# Substitutions in an antibody Fv directed at a TrmB domain protein

The target was a transcription regulator TrmB N-terminal domain-containing protein from Halalkalicoccus: MNSQQPIANQSEATVEPVPPSLDSSTSKLVYVYLSSSESATIDELHAALDVEKLTLYPILNTLMTANLVTQSEGRYSCQNHSICEMGS

The starting binder was an antibody Fv: VH: QVQLLESGGGLVQPGGSLRLSCAASGFTSDLNFTSWVRQAPGKGLEWVSGIYSINGNTYYADSVKGRFTISRDNSKNTLYLQMNSLRAEDTAVYYCARHDFDFDSDSGSYYWGQGTLVTVSS VL: QSVLTQPPSASGTPGQRVTISCSGSSSNIGSDYVSWYQQLPGTAPKLLIYKNNNRPSGVPDRFSGSKSGTSASLAISGLQSEDEADYYCSAEGDSEPAEVFGGGTKLTVL

This is the structural model for those sequences.
């Protein structure tokens, strides 16, 4: 398997349970949007996706806790560009 | 069949403390953002504080930061507002307001309790 | 001192159409959904409109909402005596889950 996939560090503890907020259609939409964008504010996510901010906040928090998204001065962006570019 | 029931209001002197409770019953989902919203006598609505069920993140209006603490007890389906260093301007009916949401749809439901009166007076 | 500005009062006669305005800024109404609440005397507020123009189940279709830029409007057509109440608009601020309300409009049915 390692010969056919990107080299991960040699840790076997990389598979974390996916939180329910990551396994939803809305969370996938947020992740896909951010993977195709340089960055976005919550207002921009709200406008682009037509999703309530109250729903967006816990999704973004979960993505940041999972190290998939980072936030600087109110702008959210993918933390790992190679993972983000692989998400269609 | 859903219900929000506030309690714990009363008369307290300036500088005193009070803890409000909001008991939730009949809800089938626990994906919500629940707030305290207050209304001073003869005045409008003012949002005070809110908490997410899913991650416990809390938020406060500037007027109460450092004095009020929102919390929840999942085993009792109850929301709390600990109010310290009370002032006369905190006198109001305090409502529990719950916004249910769903990560798979953009529909939401809004519920309000009946309110509990807090009077801060010498 | 309310963040959103509403006229303090409005009035109409049964059968008329009444509108209640709500003015904000780019940091609230301009960047979020607007909700409207009805508060009958001596009762808790009740949601009337959400996401600018949607009615919850049980709200008559004579209530409608709209939003343009940094302003929103609640319209009540076919005014009835039971519509006499206080009406509040609300939106979130631009930085955190923090709701802001209008100062309220007392609607009198003559």
């Amino acid at each position: 398997m390692n010969s056919q996939q990107p080299i991960a560090n040699q840790s076997e503890a990389t598979v974390e349970p996916v939180p329910p907020s990551l396994d939803s259609s809305t969370s996938k939409l947020v992740y896909v949007y951010l993977s195709s964008s340089e960055s976005a504010t919550i207002d921009e996510l709200h406008a682009a996706l037509d999703v309530e901010k109250l729903t967006l906040y816990p999704i973004l928090n979960t993505l940041m806790t999972a190290n998939l998204v980072t936030q600087s001065e109110g702008r959210y962006s993918c933390q790992n560009h190679s993972i983000c570019e692989m998400g269609s | 069949q859903v219900q929000l029931l506030e309690s714990g209001g009363g008369l307290v002197q300036p500088g005193g403390s009070l803890r409000l409770s909001c008991a939730a019953s009949g809800f089938t989902s626990d994906l919500n953002f629940t707030s305290w919203v207050r209304q001073a006598p003869g005045k409008g609505l003012e949002w005070v504080s809110g908490i997410y069920s899913i991650n416990g993140n809390t938020y406060y209006a500037d007027s109460v930061k450092g004095r009020f603490t929102i919390s929840r007890d999942n085993s009792k389906n109850t929301l709390y507002l600990q109010m310290n260093s009370l002032r006369a301007e905190d006198t109001a009916v305090y409502y529990c307001a719950r916004h249910d949401f769903d990560f798979d749809s953009d529909s939401g439901s809004y519920y309000w309790g009946q309110g509990t009166l807090v009077t801060v007076s010498s | 001192q309310s963040v959103l500005t509403q006229p303090p009062s409005a009035s109409g006669t049964p059968g008329q159409r009444v509108t209640i305005s709500c003015s904000g800024s780019s940091s609230n109404i301009g960047s979020d959904y607007v909700s409207w609440y009805q508060q009958l005397p001596g009762t808790a507020p009740k949601l009337l409109i959400y996401k600018n123009n949607n009615r919850p189940s049980g709200v008559p279709d004579r209530f409608s909402g709209s939003k343009s830029g940094t302003s929103a409007s609640l319209a009540i057509s076919g005014l009835q005596s039971e519509d006499e109440a206080d009406y509040y608009c609300s939106a979130e601020g631009d930085s955190e889950p923090a709701e802001v309300f209008g100062g309220g409009t007392k609607l009198t049915v003559l």

Residues are numbered sequentially along each chain, not by an antibody scheme. All structures and binding effects described here were computed, not measured.

The largely helical site comprised target residues around Ser21 to Thr26 and Asp43 to Asn61. Target Leu54 was surrounded by VH Phe33, Tyr52 and His99 and by VL Glu92 and Pro97. VH Phe103 bridged the two stretches, while VL Tyr33 met target His46, Asp50 and Glu52. Each trial was compared with the working design, the best sequence up to that point.

## Trial 1: VL D32Q

VL D32Q was a heavy loser for predicted binding. In CDR-L1, Asp32 had rested against target Lys53. Glutamine removed the charge and lengthened the side chain, but the complex could not be modelled reliably, leaving the cause unclear.

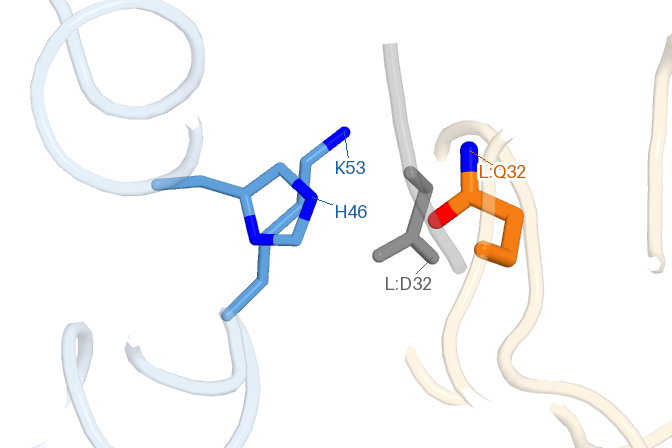
VL D32Q is shown near target His46 and Lys53, with the old side chain gray, the new one orange and target residues blue. Each close-up shows one of several predicted models, with close polar atoms joined by dashes; the text counts only contacts that most of the models share.

## Trial 2: VL E96P

Against the working design, VL E96P computed as negative for binding. The backbone of Glu96, in CDR-L3, had hydrogen-bonded to target Tyr57, whereas proline only lay against that residue. Proline restricts the backbone and lacks an amide hydrogen, either of which could explain the lost bond.

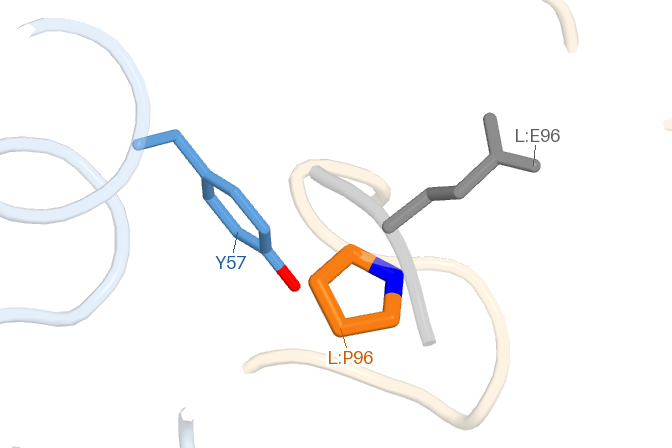
VL E96P is shown beside target Tyr57.

## Trial 3: VH N57E

VH N57E greatly diminished predicted binding. Asn57, in CDR-H2, had only grazed target Asn61, and glutamate found no lasting partner. Among several changes elsewhere, VH Phe103 left target Ser21 and VL Ser31 left target Asp43. The local contacts did not explain so large a penalty.

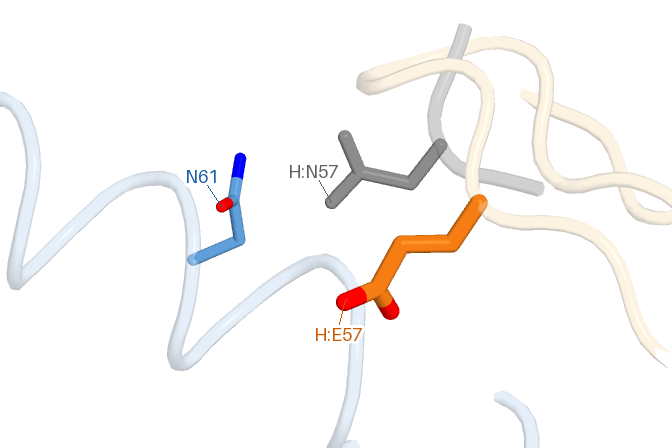
VH N57E is shown with target Asn61.

## Trial 4: VH D104E

VH D104E lost by a wide margin in predicted binding. Asp104, in CDR-H3, had touched target Ser24 and hydrogen-bonded to both the backbone and side chain of target Ser25. Glutamate kept the charge yet gave no dependable binding geometry, suggesting that its extra methylene was poorly accommodated.

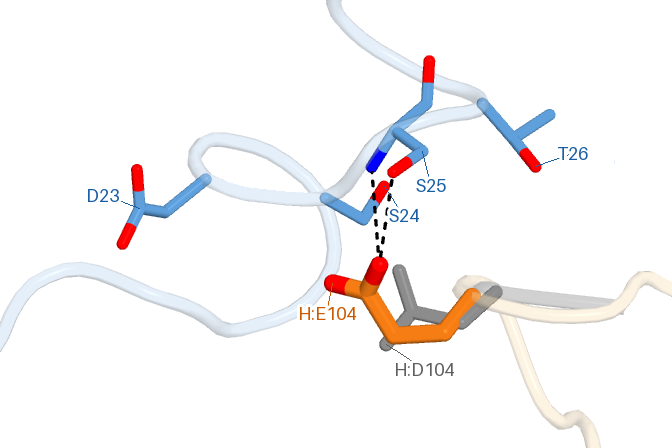
VH D104E is shown with target Asp23, Ser24, Ser25 and Thr26.

## Trial 5: VL D32N

The computed effect of VL D32N on binding was negative. Asparagine gained a hydrogen bond to target Lys53, but VL Ser31 lost its contact with target Asp43. VL Glu92 bonded to the target Lys53 backbone while leaving Leu54 and approaching the like-charged Glu52. These costs may have outweighed the new bonds.

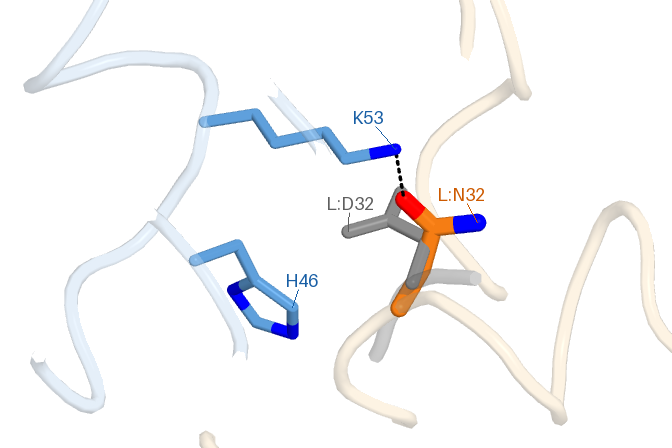
VL D32N is shown near target His46 and Lys53.

## Trial 6: VH D104Y

With VH D104Y, modelled binding was sharply reduced. No trustworthy complex emerged. A bulky, neutral ring probably could not reproduce the compact hydrogen bonding between aspartate and target Ser25.

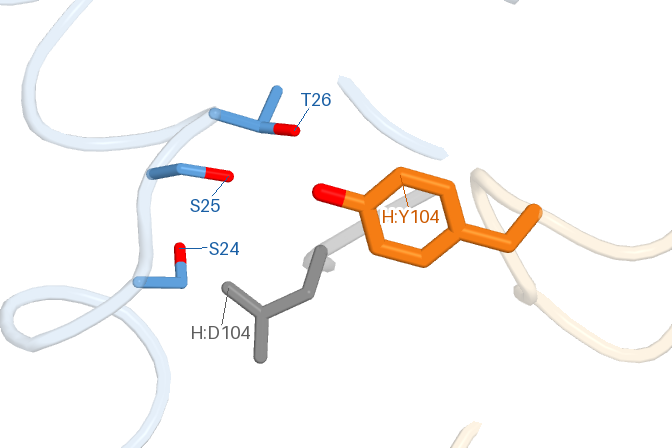
VH D104Y is overlaid on the earlier design's pose beside target Ser24, Ser25 and Thr26.

## Trial 7: VH D104S

VH D104S was a major setback for predicted binding. Serine is small and can form hydrogen bonds, yet the placement of the Fv became uncertain. Polarity alone was apparently insufficient opposite target Ser24 and Ser25.

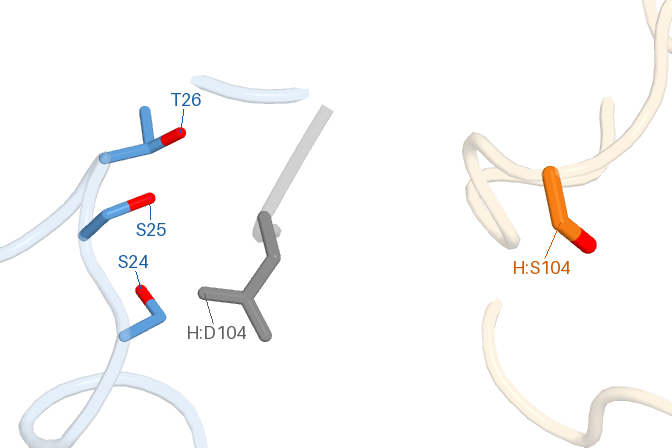
VH D104S is superimposed on the earlier pose with target Ser24, Ser25 and Thr26.

## Trial 8: VH F33Y

Relative to the working design, VH F33Y computed as strongly negative for binding. Phe33, in CDR-H1, had made a nonpolar contact with target Leu54, and the variant had no well-defined bound arrangement. The added hydroxyl may have been crowded, or buried without a partner.

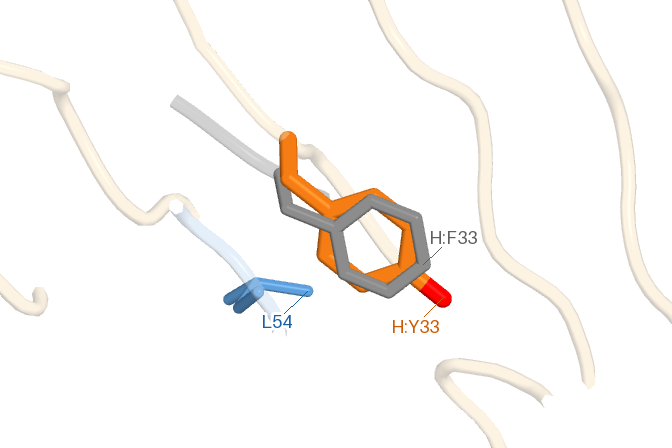
VH F33Y is shown beside target Leu54.

## Trial 9: VH D104N

VH D104N severely weakened predicted binding. Asparagine nearly matches aspartate in shape, but it too left the complex unresolved. Together, the four replacements suggested that the bonds to target Ser25 required both a short side chain and a carboxylate.

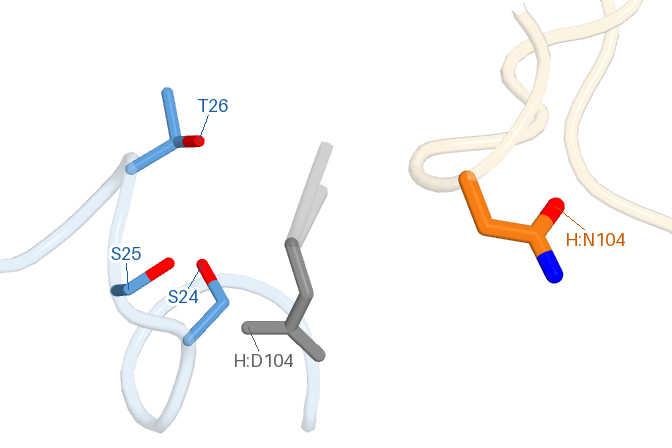
VH D104N is laid onto the earlier pose near target Ser24, Ser25 and Thr26.

## Trial 10: VH Y52I

VH Y52I fell far behind in predicted binding. Tyr52, in CDR-H2, had hydrogen-bonded to the target Leu54 backbone and covered Leu54, Tyr57 and Pro58. Isoleucine reached only target Pro58 and Asn61. The Fv shifted, and VH Phe103 lost its backbone-to-backbone bond with target Thr26, implying that the tyrosine helped set the orientation of the binder.

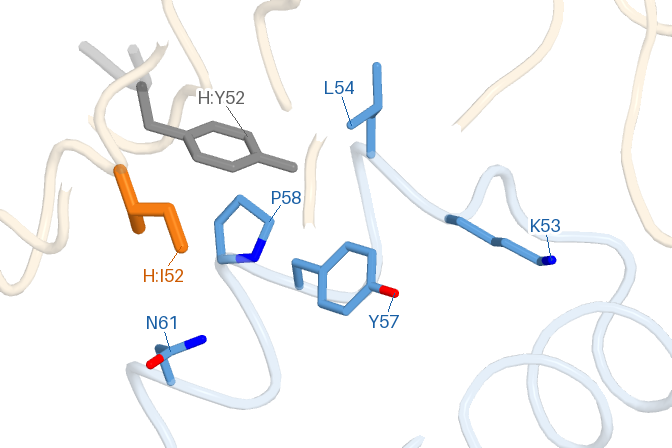
VH Y52I is shown with target Lys53, Leu54, Tyr57, Pro58 and Asn61.

## Trial 11: VH H99W

The computed binding outcome for VH H99W was strongly negative. His99, in CDR-H3, had combined a hydrogen bond to target Glu52 with packing against target Leu54. The larger indole plausibly did not fit, although the model was too uncertain to show this.

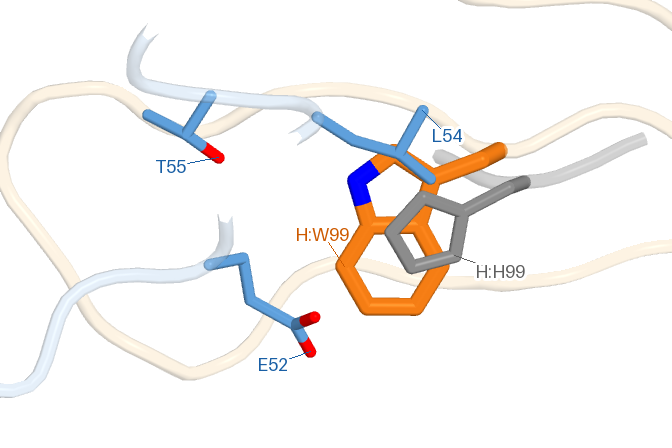
VH H99W is shown with target Glu52, Leu54 and Thr55.

## Trial 12: VL K51Y

VL K51Y greatly lowered expected binding. Lys51, in CDR-L2, had made only glancing contact with target Asp50, and the variant could not be placed with confidence. Losing a positive charge near target Asp50 and Glu52 may have mattered, as may the added bulk. The starting sequence remained the working design.

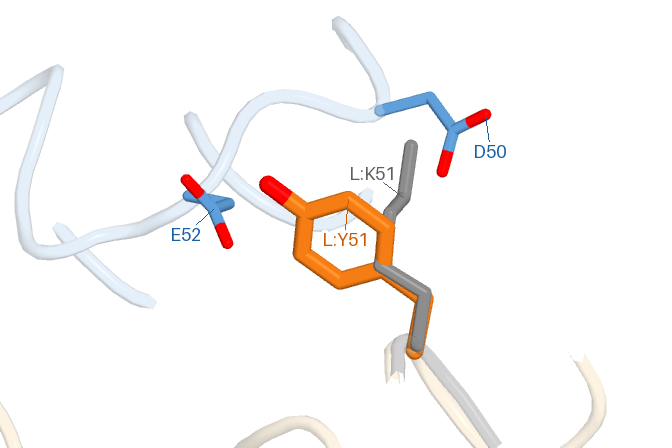
VL K51Y is overlaid on the earlier pose beside target Asp50 and Glu52.

## Trial 13: VH G108S

VH G108S was a winner for predicted binding. Gly108, in CDR-H3, had made no persistent contact, whereas serine hydrogen-bonded to target Glu52. VL Lys51 also settled against that glutamate. The small hydroxyl probably helped by giving the carboxylate another donor without displacing existing contacts. The substitution was carried forward.

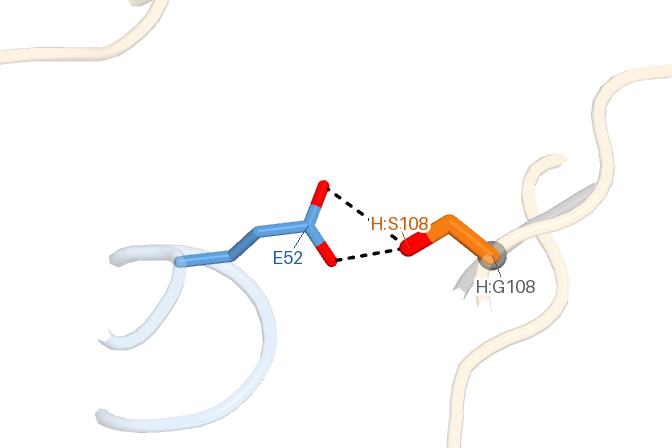
VH G108S is shown beside target Glu52.

## Trial 14: VL D32S

Against the working design carrying VH G108S, VL D32S computed as positive for binding. Serine, like aspartate, lay against target Lys53. VL Glu92 gave up packing on target Leu54 and bonded to the Lys53 backbone, and the VL Gly93 backbone also bonded to that lysine.

Since glutamine and asparagine had fared poorly, albeit without VH G108S, charge removal alone was an unlikely explanation. The smaller side chain may have let CDR-L3 close around target Lys53. The substitution was retained.

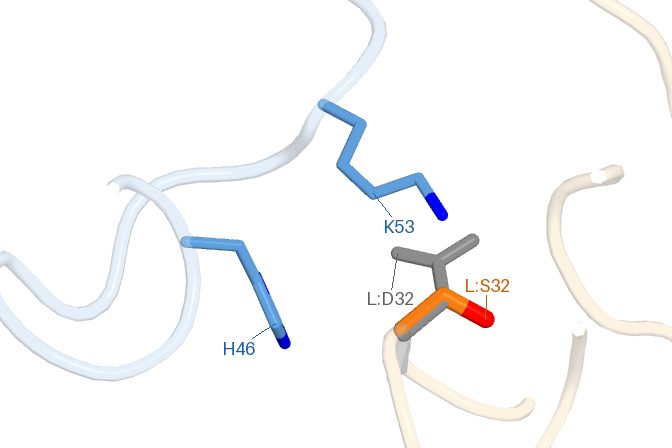
VL D32S is shown near target His46 and Lys53.

## Trial 15: VH Y52I

Examined again with both serines present, VH Y52I diminished predicted binding. Isoleucine once more touched only target Pro58 and Asn61, and the Fv moved. VH His99 lost its hydrogen bond to target Glu52, and VH Phe103 its backbone-to-backbone bond with target Thr26. The tyrosine apparently still anchored the interface, and it was kept.

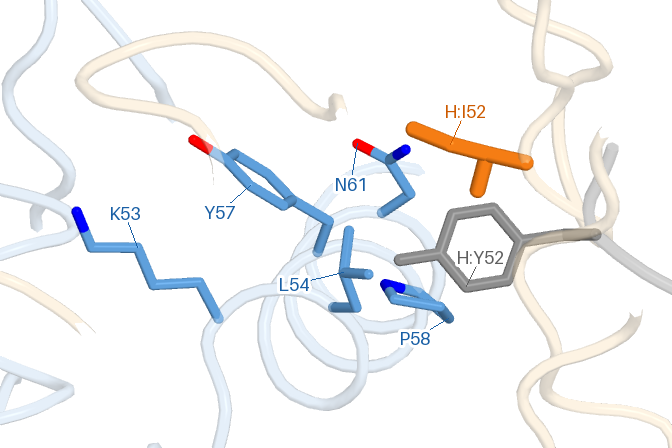
VH Y52I is shown among target Lys53, Leu54, Tyr57, Pro58 and Asn61.

## The design with VH G108S and VL D32S

The best design overall carried these two substitutions, had a confidently modelled interface and was predicted to bind better than the start: VH: QVQLLESGGGLVQPGGSLRLSCAASGFTSDLNFTSWVRQAPGKGLEWVSGIYSINGNTYYADSVKGRFTISRDNSKNTLYLQMNSLRAEDTAVYYCARHDFDFDSDSSSYYWGQGTLVTVSS VL: QSVLTQPPSASGTPGQRVTISCSGSSSNIGSSYVSWYQQLPGTAPKLLIYKNNNRPSGVPDRFSGSKSGTSASLAISGLQSEDEADYYCSAEGDSEPAEVFGGGTKLTVL

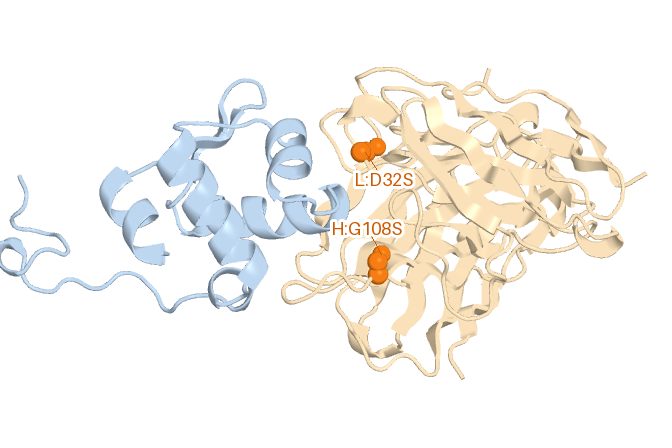
The final complex is shown with the target pale blue, the binder pale orange and the side chains changed from the start as orange spheres.

## What the target asked of a binder

The predictions favored a snug set of rings around target Leu54: phenylalanine at VH 33, tyrosine at VH 52 and histidine at VH 99. At target Ser25 they favored the short carboxylate of VH Asp104 over every alternative tried. VH Phe103 and VL Tyr33 also made broad contacts, although neither was varied.

The predicted gains came from small polar side chains near charged target residues, with serine at VH 108 facing Glu52 and serine at VL 32 facing Lys53. The models also preferred keeping VH Asn57 and VL Lys51, despite their sparse starting contacts. They argued against larger rings at VH 33 and 99, isoleucine at VH 52, amide side chains at VL 32, and proline at VL 96, where the backbone bonded to target Tyr57.